Designing a minibinder against a Nocardioides 6-phosphogluconolactonase

The starting design, a 63-residue minibinder, sat on 6-phosphogluconolactonase from an unclassified Nocardioides through backbone pairing. Its first and third strands flanked the target's Leu5 to His9, while its second strand and the preceding loop ran along target Phe136 to Leu141. Its second helix lay near target Val143 to Val149.

Target sequence: MIEPLIEVHDDDRALATAVAGELLNRLADAQAAGRVPHISLTGGTIAVKVHEEVARLAPSSGVDWDAVHVWFGDERFVARDSADRNAGQARAAFLDAVGVPDANIHEVPATGEAADVDAAAAAYAAELEAHWPGRFDVMMLGVGPDGHVNSLFPRPPPAARHRSHRRSHRLPQAPRRSA

Starting binder: MKRYRSIEELERDEGKSVAEVLRRVRDLVLDEDSDLFIVMFVDRETGKGYTFTFIYDPDEDDE

Predicted starting complex, target first:
């Protein structure tokens, strides 16, 4: 059963603190239940602010960062050291500071590491097949300037799919070309 | 901070444009493979932040 909660925050700073706290609580709860949580991150200015709040709040959270896996549901097909790369932004904002092991950070291939965006998507699908347990503990999503939700993970069309066809939507979509 | 348990309640206070974004999000997250979805955006005109949080548990009643 899905139980939605909609919150309206006074500004981006209040949003970032609230979301960071919720993420940390969910990670700690998963670990208390004996699980190794897997999360999917998004990009954008608000995501960076959330990540900075995660870094600030992490010391009091009780999260064991050695036992967290990080995936990227929204990534650009650009050079690995590009400032536009969501994985690089996340590393700078919190992943390196909290100490998530490099082996647990599952980055989408950059330009020069895959022949093109379709090859990058196929390589990421293989990474998911090998290392992803089939569910995320938390999936972070952002809304783009055009009002669309951006995600690399395969999705059935809304209302047209049933859960019994889940295999067809587990492959990731190609990484987004530069905006 | 205000909380809503339906998009229709939010629409009365926050308007049609925000509500339509949230309906699109709802339709999208119902088909995702996650226990929890956190969708977030900031309205550039008002500066307000919006989060849409789903807890998905197909096998359990949380109460």
């Amino acid at each position: 059963m899905i139980e939605p909660l909609i919150e309206v925050h006074d500004d981006d700073r209040a949003l970032a603190t609230a979301v960071a706290g919720e993420l940390l609580n969910r990670l700690a709860d998963a670990q208390a239940a004996g699980r190794v949580p897997h999360i999917s991150l998004t990009g954008g200015t608000i995501a960076v602010k959330v990540h900075e709040e995660v870094a600030r709040l992490a010391p009091s959270s009780g999260v064991d960062w050695d036992a967290v896996h990080v995936w990227f549901g929204d990534e650009r097909f650009v050079a690995r050291d590009s400032a536009d790369r969501n994985a690089g932004q996340a590393r700078a904002a919190f992943l390196d500071a909290v100490g998530v092991p490099d082996a647990n950070i599952h980055e989408v291939p950059a330009t020069g590491e895959a022949a093109d965006v379709d090859a990058a998507a196929a390589a990421y699908a293989a990474e998911l097949e090998a290392h992803w347990p089939g569910r995320f503990d938390v999936m972070m999503l952002g809304v783009g300037p055009d009002g669309h939700v951006n995600s690399l993970f395969p999705r059935p069309p809304p209302a047209a799919r049933h859960r019994s066809h889940r295999r067809s939507h587990r492959l990731p979509q190609a990484p987004r070309r530069s905006a | 901070m205000k909380r809503y348990r339906s998009i229709e309640e939010l629409e009365r206070d926050e308007g049609k444009s925000v509500a339509e974004v949230l309906r699109r999000v709802r339709d999208l997250v119902l088909d995702e493979d996650s226990d929890l979805f956190i969708v977030m955006f900031v309205d550039r005109e008002t500066g307000k932040g919006y989060t849409f949080t789903f807890i998905y548990d197909p096998d359990e009643d949380d109460e």

All structures and binding outcomes here are computational predictions, and none was measured. Each step made replacements in the binder and was compared with the reference, the best design up to then.

The first step was Lys2Leu/Asp35Glu. Lys2 had a backbone hydrogen bond to target Val8, and Asp35 a salt bridge to target Arg135. The predicted effect was neutral, and the reference stayed. Glu35 lost the bridge, but both positions kept their backbone bonds, which probably mattered more.

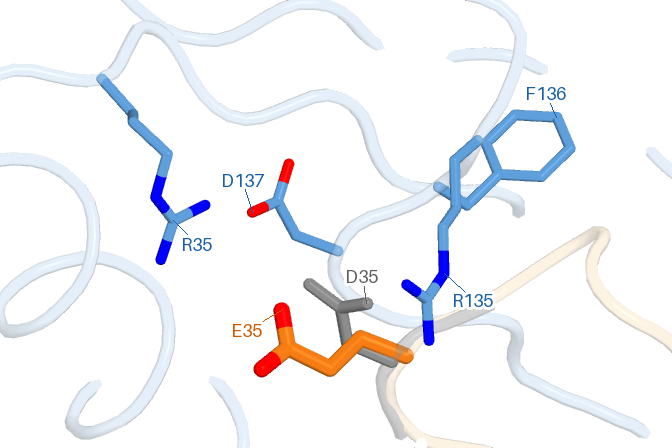
Asp35Glu near target Arg135, Phe136 and Asp137, with the old side chain gray, the new one orange and target residues blue. Each close-up shows one of several predicted models, with close polar atoms joined by dashes; the text counts only contacts that most of the models share.

In Gly47Phe/Phe54Tyr, the glycine had only grazed target Asp10 to Asp12, while the phenylalanine rested on target Ile2 and Pro4. The variant ranked level and was set aside. Phe47 found no real partner, and Tyr54 loosened its contacts at no evident cost.

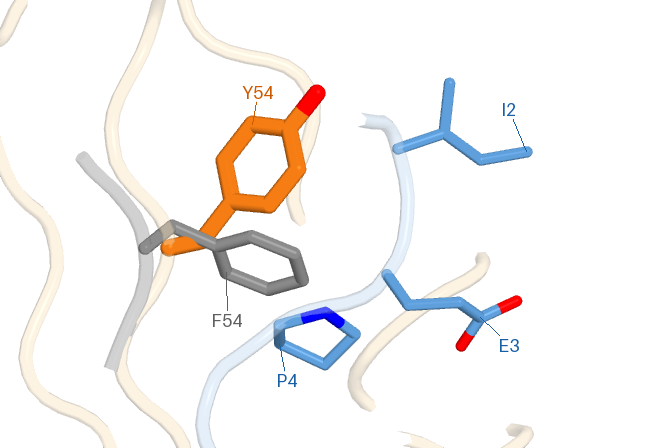
Phe54Tyr beside target Ile2, Glu3 and Pro4.

Val21Thr/Leu30Phe changed a valine lying against target Val143 and a leucine brushing target Ile2. No gain or loss was predicted, so neither was kept. Both contacts faded, suggesting that they were peripheral, although binder Met40 gained a backbone bond to target Val143.

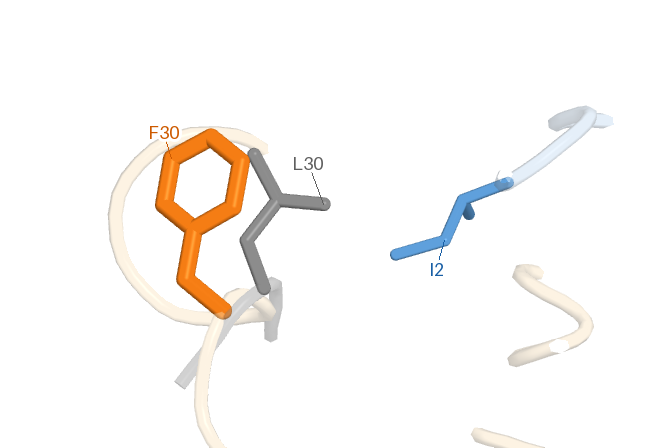
Leu30Phe near target Ile2.

Next came Glu32Leu/Asp33Asn. Glu32 had no lasting partner, while Asp33 formed a salt bridge with target Arg170. The ranking held steady, as did the reference. Leu32 reached target Met139 and Arg155, perhaps offsetting the bridge that neutral Asn33 gave up.

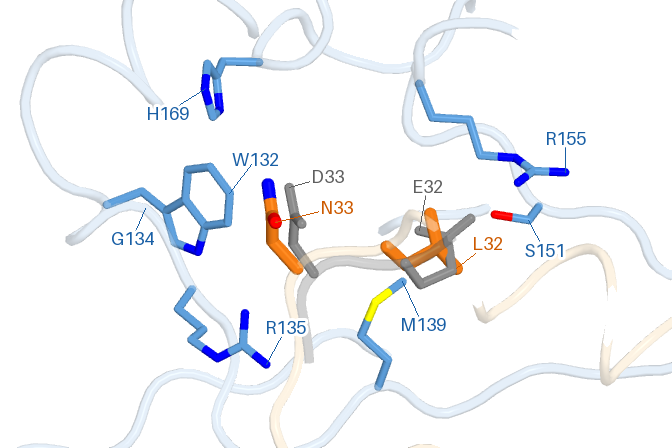
Glu32Leu and Asp33Asn among target Trp132, Arg135, Met139 and Arg155.

Arg3Ile/Arg24Lys removed a salt bridge to target Glu7 and a hydrogen bond to the backbone of target Gly147. The pair was computed to be neutral and was dropped. Ile3 still touched target Leu5, and Lys24 made only glancing contact, so neither arginine appeared essential.

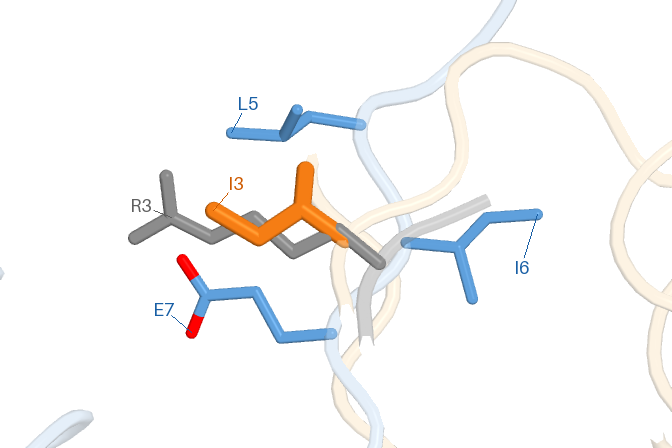
Arg3Ile beside target Leu5, Ile6 and Glu7.

Leu10Arg/Phe52Ala altered two residues that covered target Ile6, with Phe52 also touching target Pro4. This brought a predicted loss and was discarded. Arg10 still met Ile6, but Ala52 reached only Pro4. Removing a ring and placing a charge beside this hydrophobic patch could each have hurt.

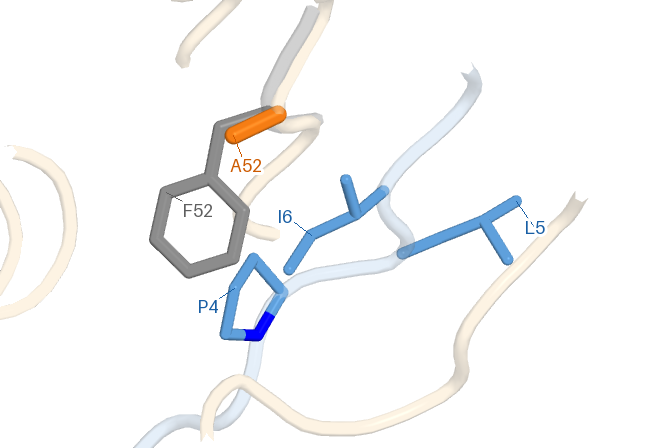
Phe52Ala near target Pro4, Leu5 and Ile6.

Before Asp31Phe/Val39Phe, the aspartate skimmed target Pro156 and the valine lay on target Leu141. The predicted effect was negligible, leaving the reference in place. Phe31 settled against target Pro154 to Pro156, and Phe39 extended to target Val143 and Val149. Binder residues 21, 22 and 24 lost contacts, so the added bulk may simply have traded one fit for another.

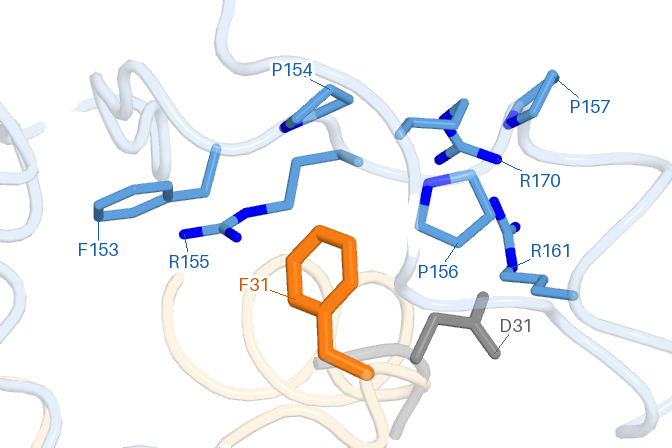
Asp31Phe beside target Pro154, Arg155 and Pro156.

Arg3Lys/Glu32Trp revisited the arginine paired with target Glu7 and the unengaged glutamate. It ranked alongside the reference and was not adopted. Lys3 lost the salt bridge, while Trp32 spread over target Met139, Leu141, Ser151 and Arg155. More contact again brought no net predicted benefit.

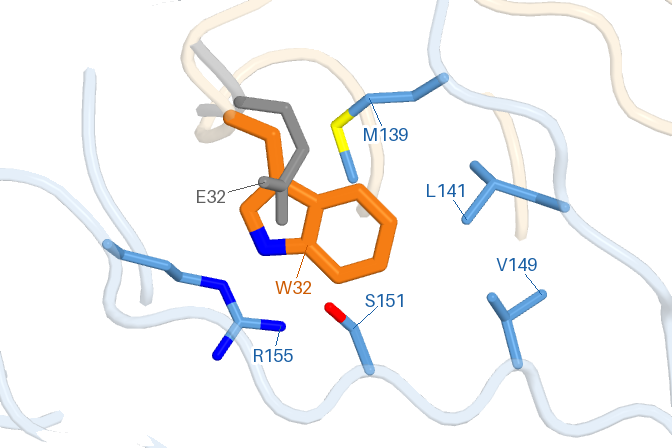
Glu32Trp among target Met139, Leu141, Ser151 and Arg155.

With Met1Leu/Lys2Gln, the old residues had touched target Glu7 and His9 and bonded to the backbone of target Val8. The prediction was essentially unchanged, and the reference remained. The new residues reproduced those interactions, consistent with a tolerant binder terminus.

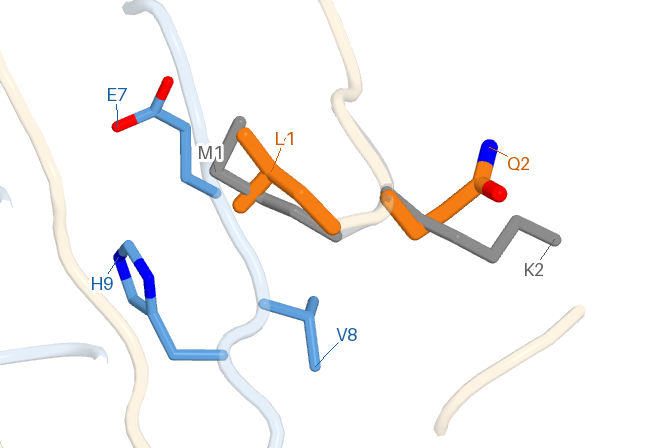
Met1Leu and Lys2Gln along target Glu7, Val8 and His9.

Leu28Asp/Phe37Tyr replaced a second-helix leucine touching target Val149 and a second-strand phenylalanine touching target Met139. The result was a large predicted gain, and this became the reference. Asp28 hydrogen-bonded to target His148 and the backbone of Val149, while Tyr37 covered Leu141 as well as Met139. A carboxylate can accept hydrogen bonds from this loop where leucine cannot, which plausibly anchored the helix, but neither replacement was tested alone.

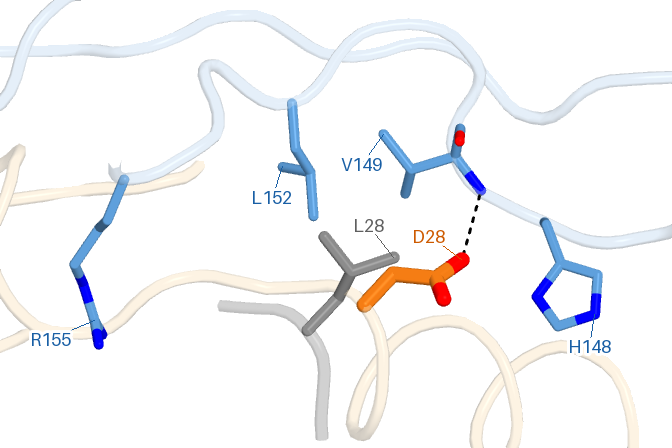
Leu28Asp near target His148, Val149, Leu152 and Arg155.

Glu32Gln/Leu36Phe followed. Glu32 now bonded through its backbone to target Arg135. Leu36 lay against target Arg26 and Val138, with backbone bonds to Asp137 and Met139. The variant ranked lower and was rejected. Gln32 made only faint contacts, and Phe36 reached target Glu22 but lost the bond to Asp137. Since position 32 had tolerated other residues, the ring disturbing the strand pairing is the likelier cause.

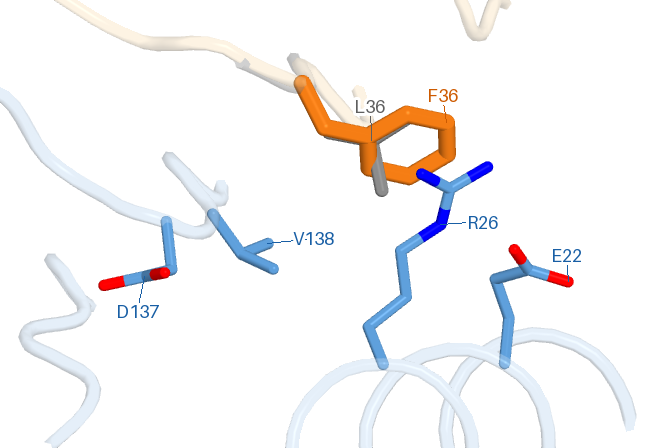
Leu36Phe among target Glu22, Arg26, Asp137 and Val138.

In Tyr4Ser/Phe54Ile, the tyrosine had covered target Ile6 and Val8 and paired with the Ile6 backbone, while the phenylalanine rested on target Pro4. The predicted effect was strongly negative, and the reference stood. Ser4 touched target Leu5 instead, Ile54 had no stable partner, and binder Lys2 and Arg3 lost their hold on target Val8 and Glu7. Losing both rings apparently let the first strand slip, though their shares cannot be separated.

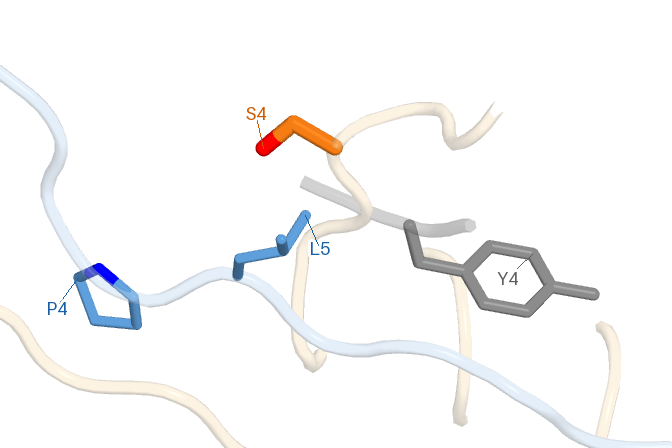
Tyr4Ser near target Pro4 and Leu5, with the earlier binder overlaid on the new pose.

Leu36Val/Gly49Phe changed the leucine beside target Arg26 and Val138, and a third-strand glycine whose backbone bonded to target His9. It was computed to be favorable and became the reference. Val36 preserved the leucine's contacts, and Phe49 kept its backbone bond while adding contact with target Asp11, Asp12 and Leu15. The ring may have filled empty space, and valine suits a strand, so either could have contributed.

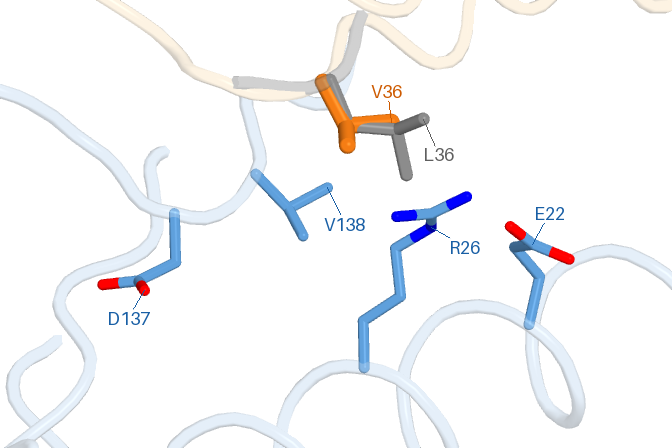
Leu36Val among target Glu22, Arg26, Asp137 and Val138.

Asp35Lys/Glu63Met reversed a charge lying between target Arg135 and Asp137 and changed the binder's free tail. The ranking hardly moved, and the pair was left behind. Lys35 formed a salt bridge with Asp137 instead of Arg135, while Met63 stayed unengaged. With both charges nearby, position 35 seemed to accept either sign.

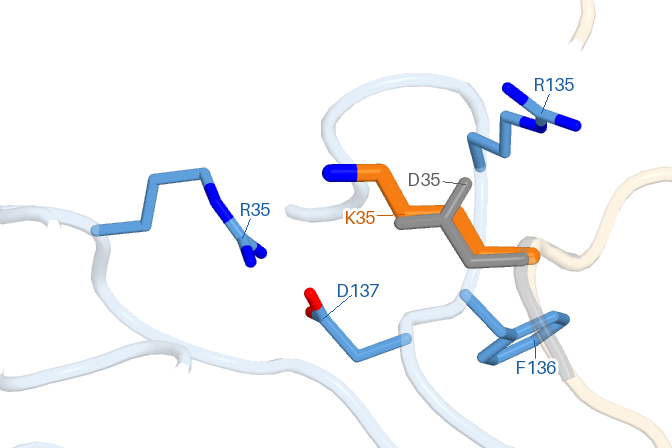
Asp35Lys near target Arg35, Arg135, Phe136 and Asp137.

Glu32Met/Tyr56Lys replaced a glutamate by then paired with target Arg170 and a tyrosine just reaching target Arg135. The computed effect was neutral, so the reference was retained. Met32 met target Met139, Leu141 and Ser151, and Lys56 sat near the like-charged Arg135. New packing may have balanced less suitable charges.

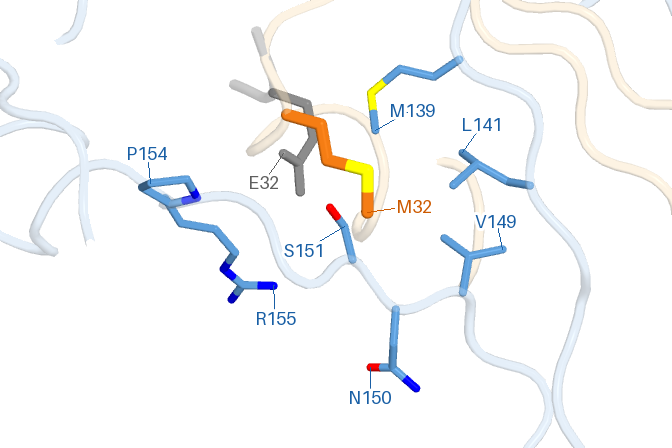
Glu32Met beside target Met139, Leu141 and Ser151.

In Ser34Glu/Val42Ile, the serine had hydrogen-bonded to the backbone of target Phe136 and Met139, and the valine touched target Ile46. A predicted loss ruled the pair out. Ile42 kept its contact, but Glu34 retained only a backbone bond to target Arg135, and binder Asp33 lost its bonds to target Phe136 and Arg170. Glutamate was probably too long for the serine's niche.

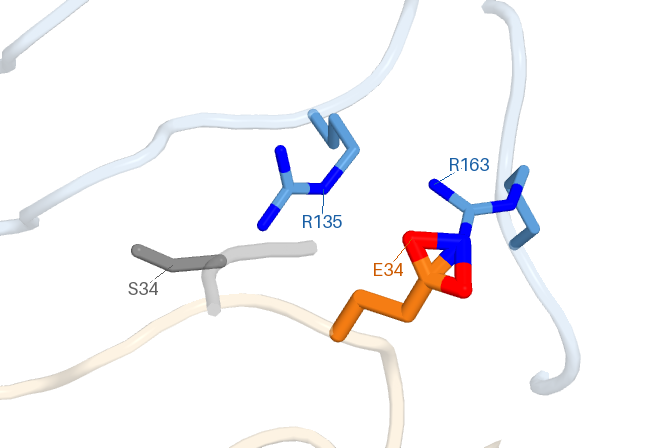
Ser34Glu near target Arg135 and Arg163, with the earlier binder overlaid on the new pose.

The best design overall carried Leu28Asp/Leu36Val/Phe37Tyr/Gly49Phe. It ranked far higher than the start, and its interface was predicted with confidence.

Final binder: MKRYRSIEELERDEGKSVAEVLRRVRDDVLDEDSDVYIVMFVDRETGKFYTFTFIYDPDEDDE

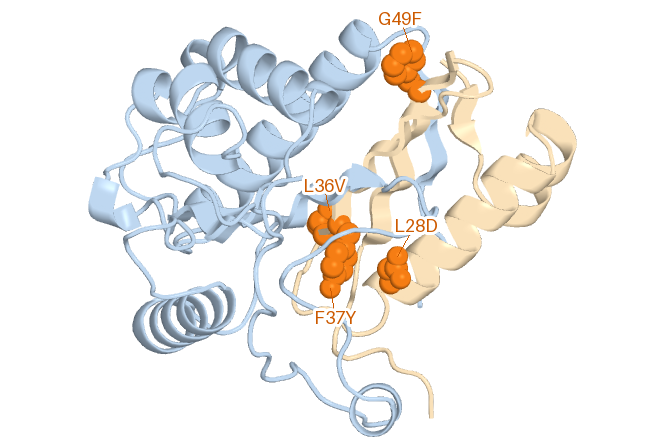
The final complex, with the target pale blue, the binder pale orange and side chains differing from the start as orange spheres.

The predictions favor a binder that preserves backbone pairing along target Leu5 to His9 and Phe136 to Val143. On the first stretch, they favor aromatics at binder positions 4, 52 and 54 and leucine at 10, covering target Pro4, Ile6 and Val8, with phenylalanine at 49 reaching target Leu15. On the second, they favor a small hydrogen-bonding residue at 34, a compact aliphatic at 36 and tyrosine at 37. Aspartate at 28 suits target His148 and Val149. Binder Ile38 and Met40 also supplied hydrophobic contact with the target's helices, but were never varied.

Because replacements came in pairs, these individual preferences remain inferences. The predictions argue against stripping hydrophobic cover from the target's first strand or crowding binder positions 34 and 36. Extra bulk at 31, 32 and 39, and charge changes at 3, 33 and 35, offered no predicted advantage in the pairs tried.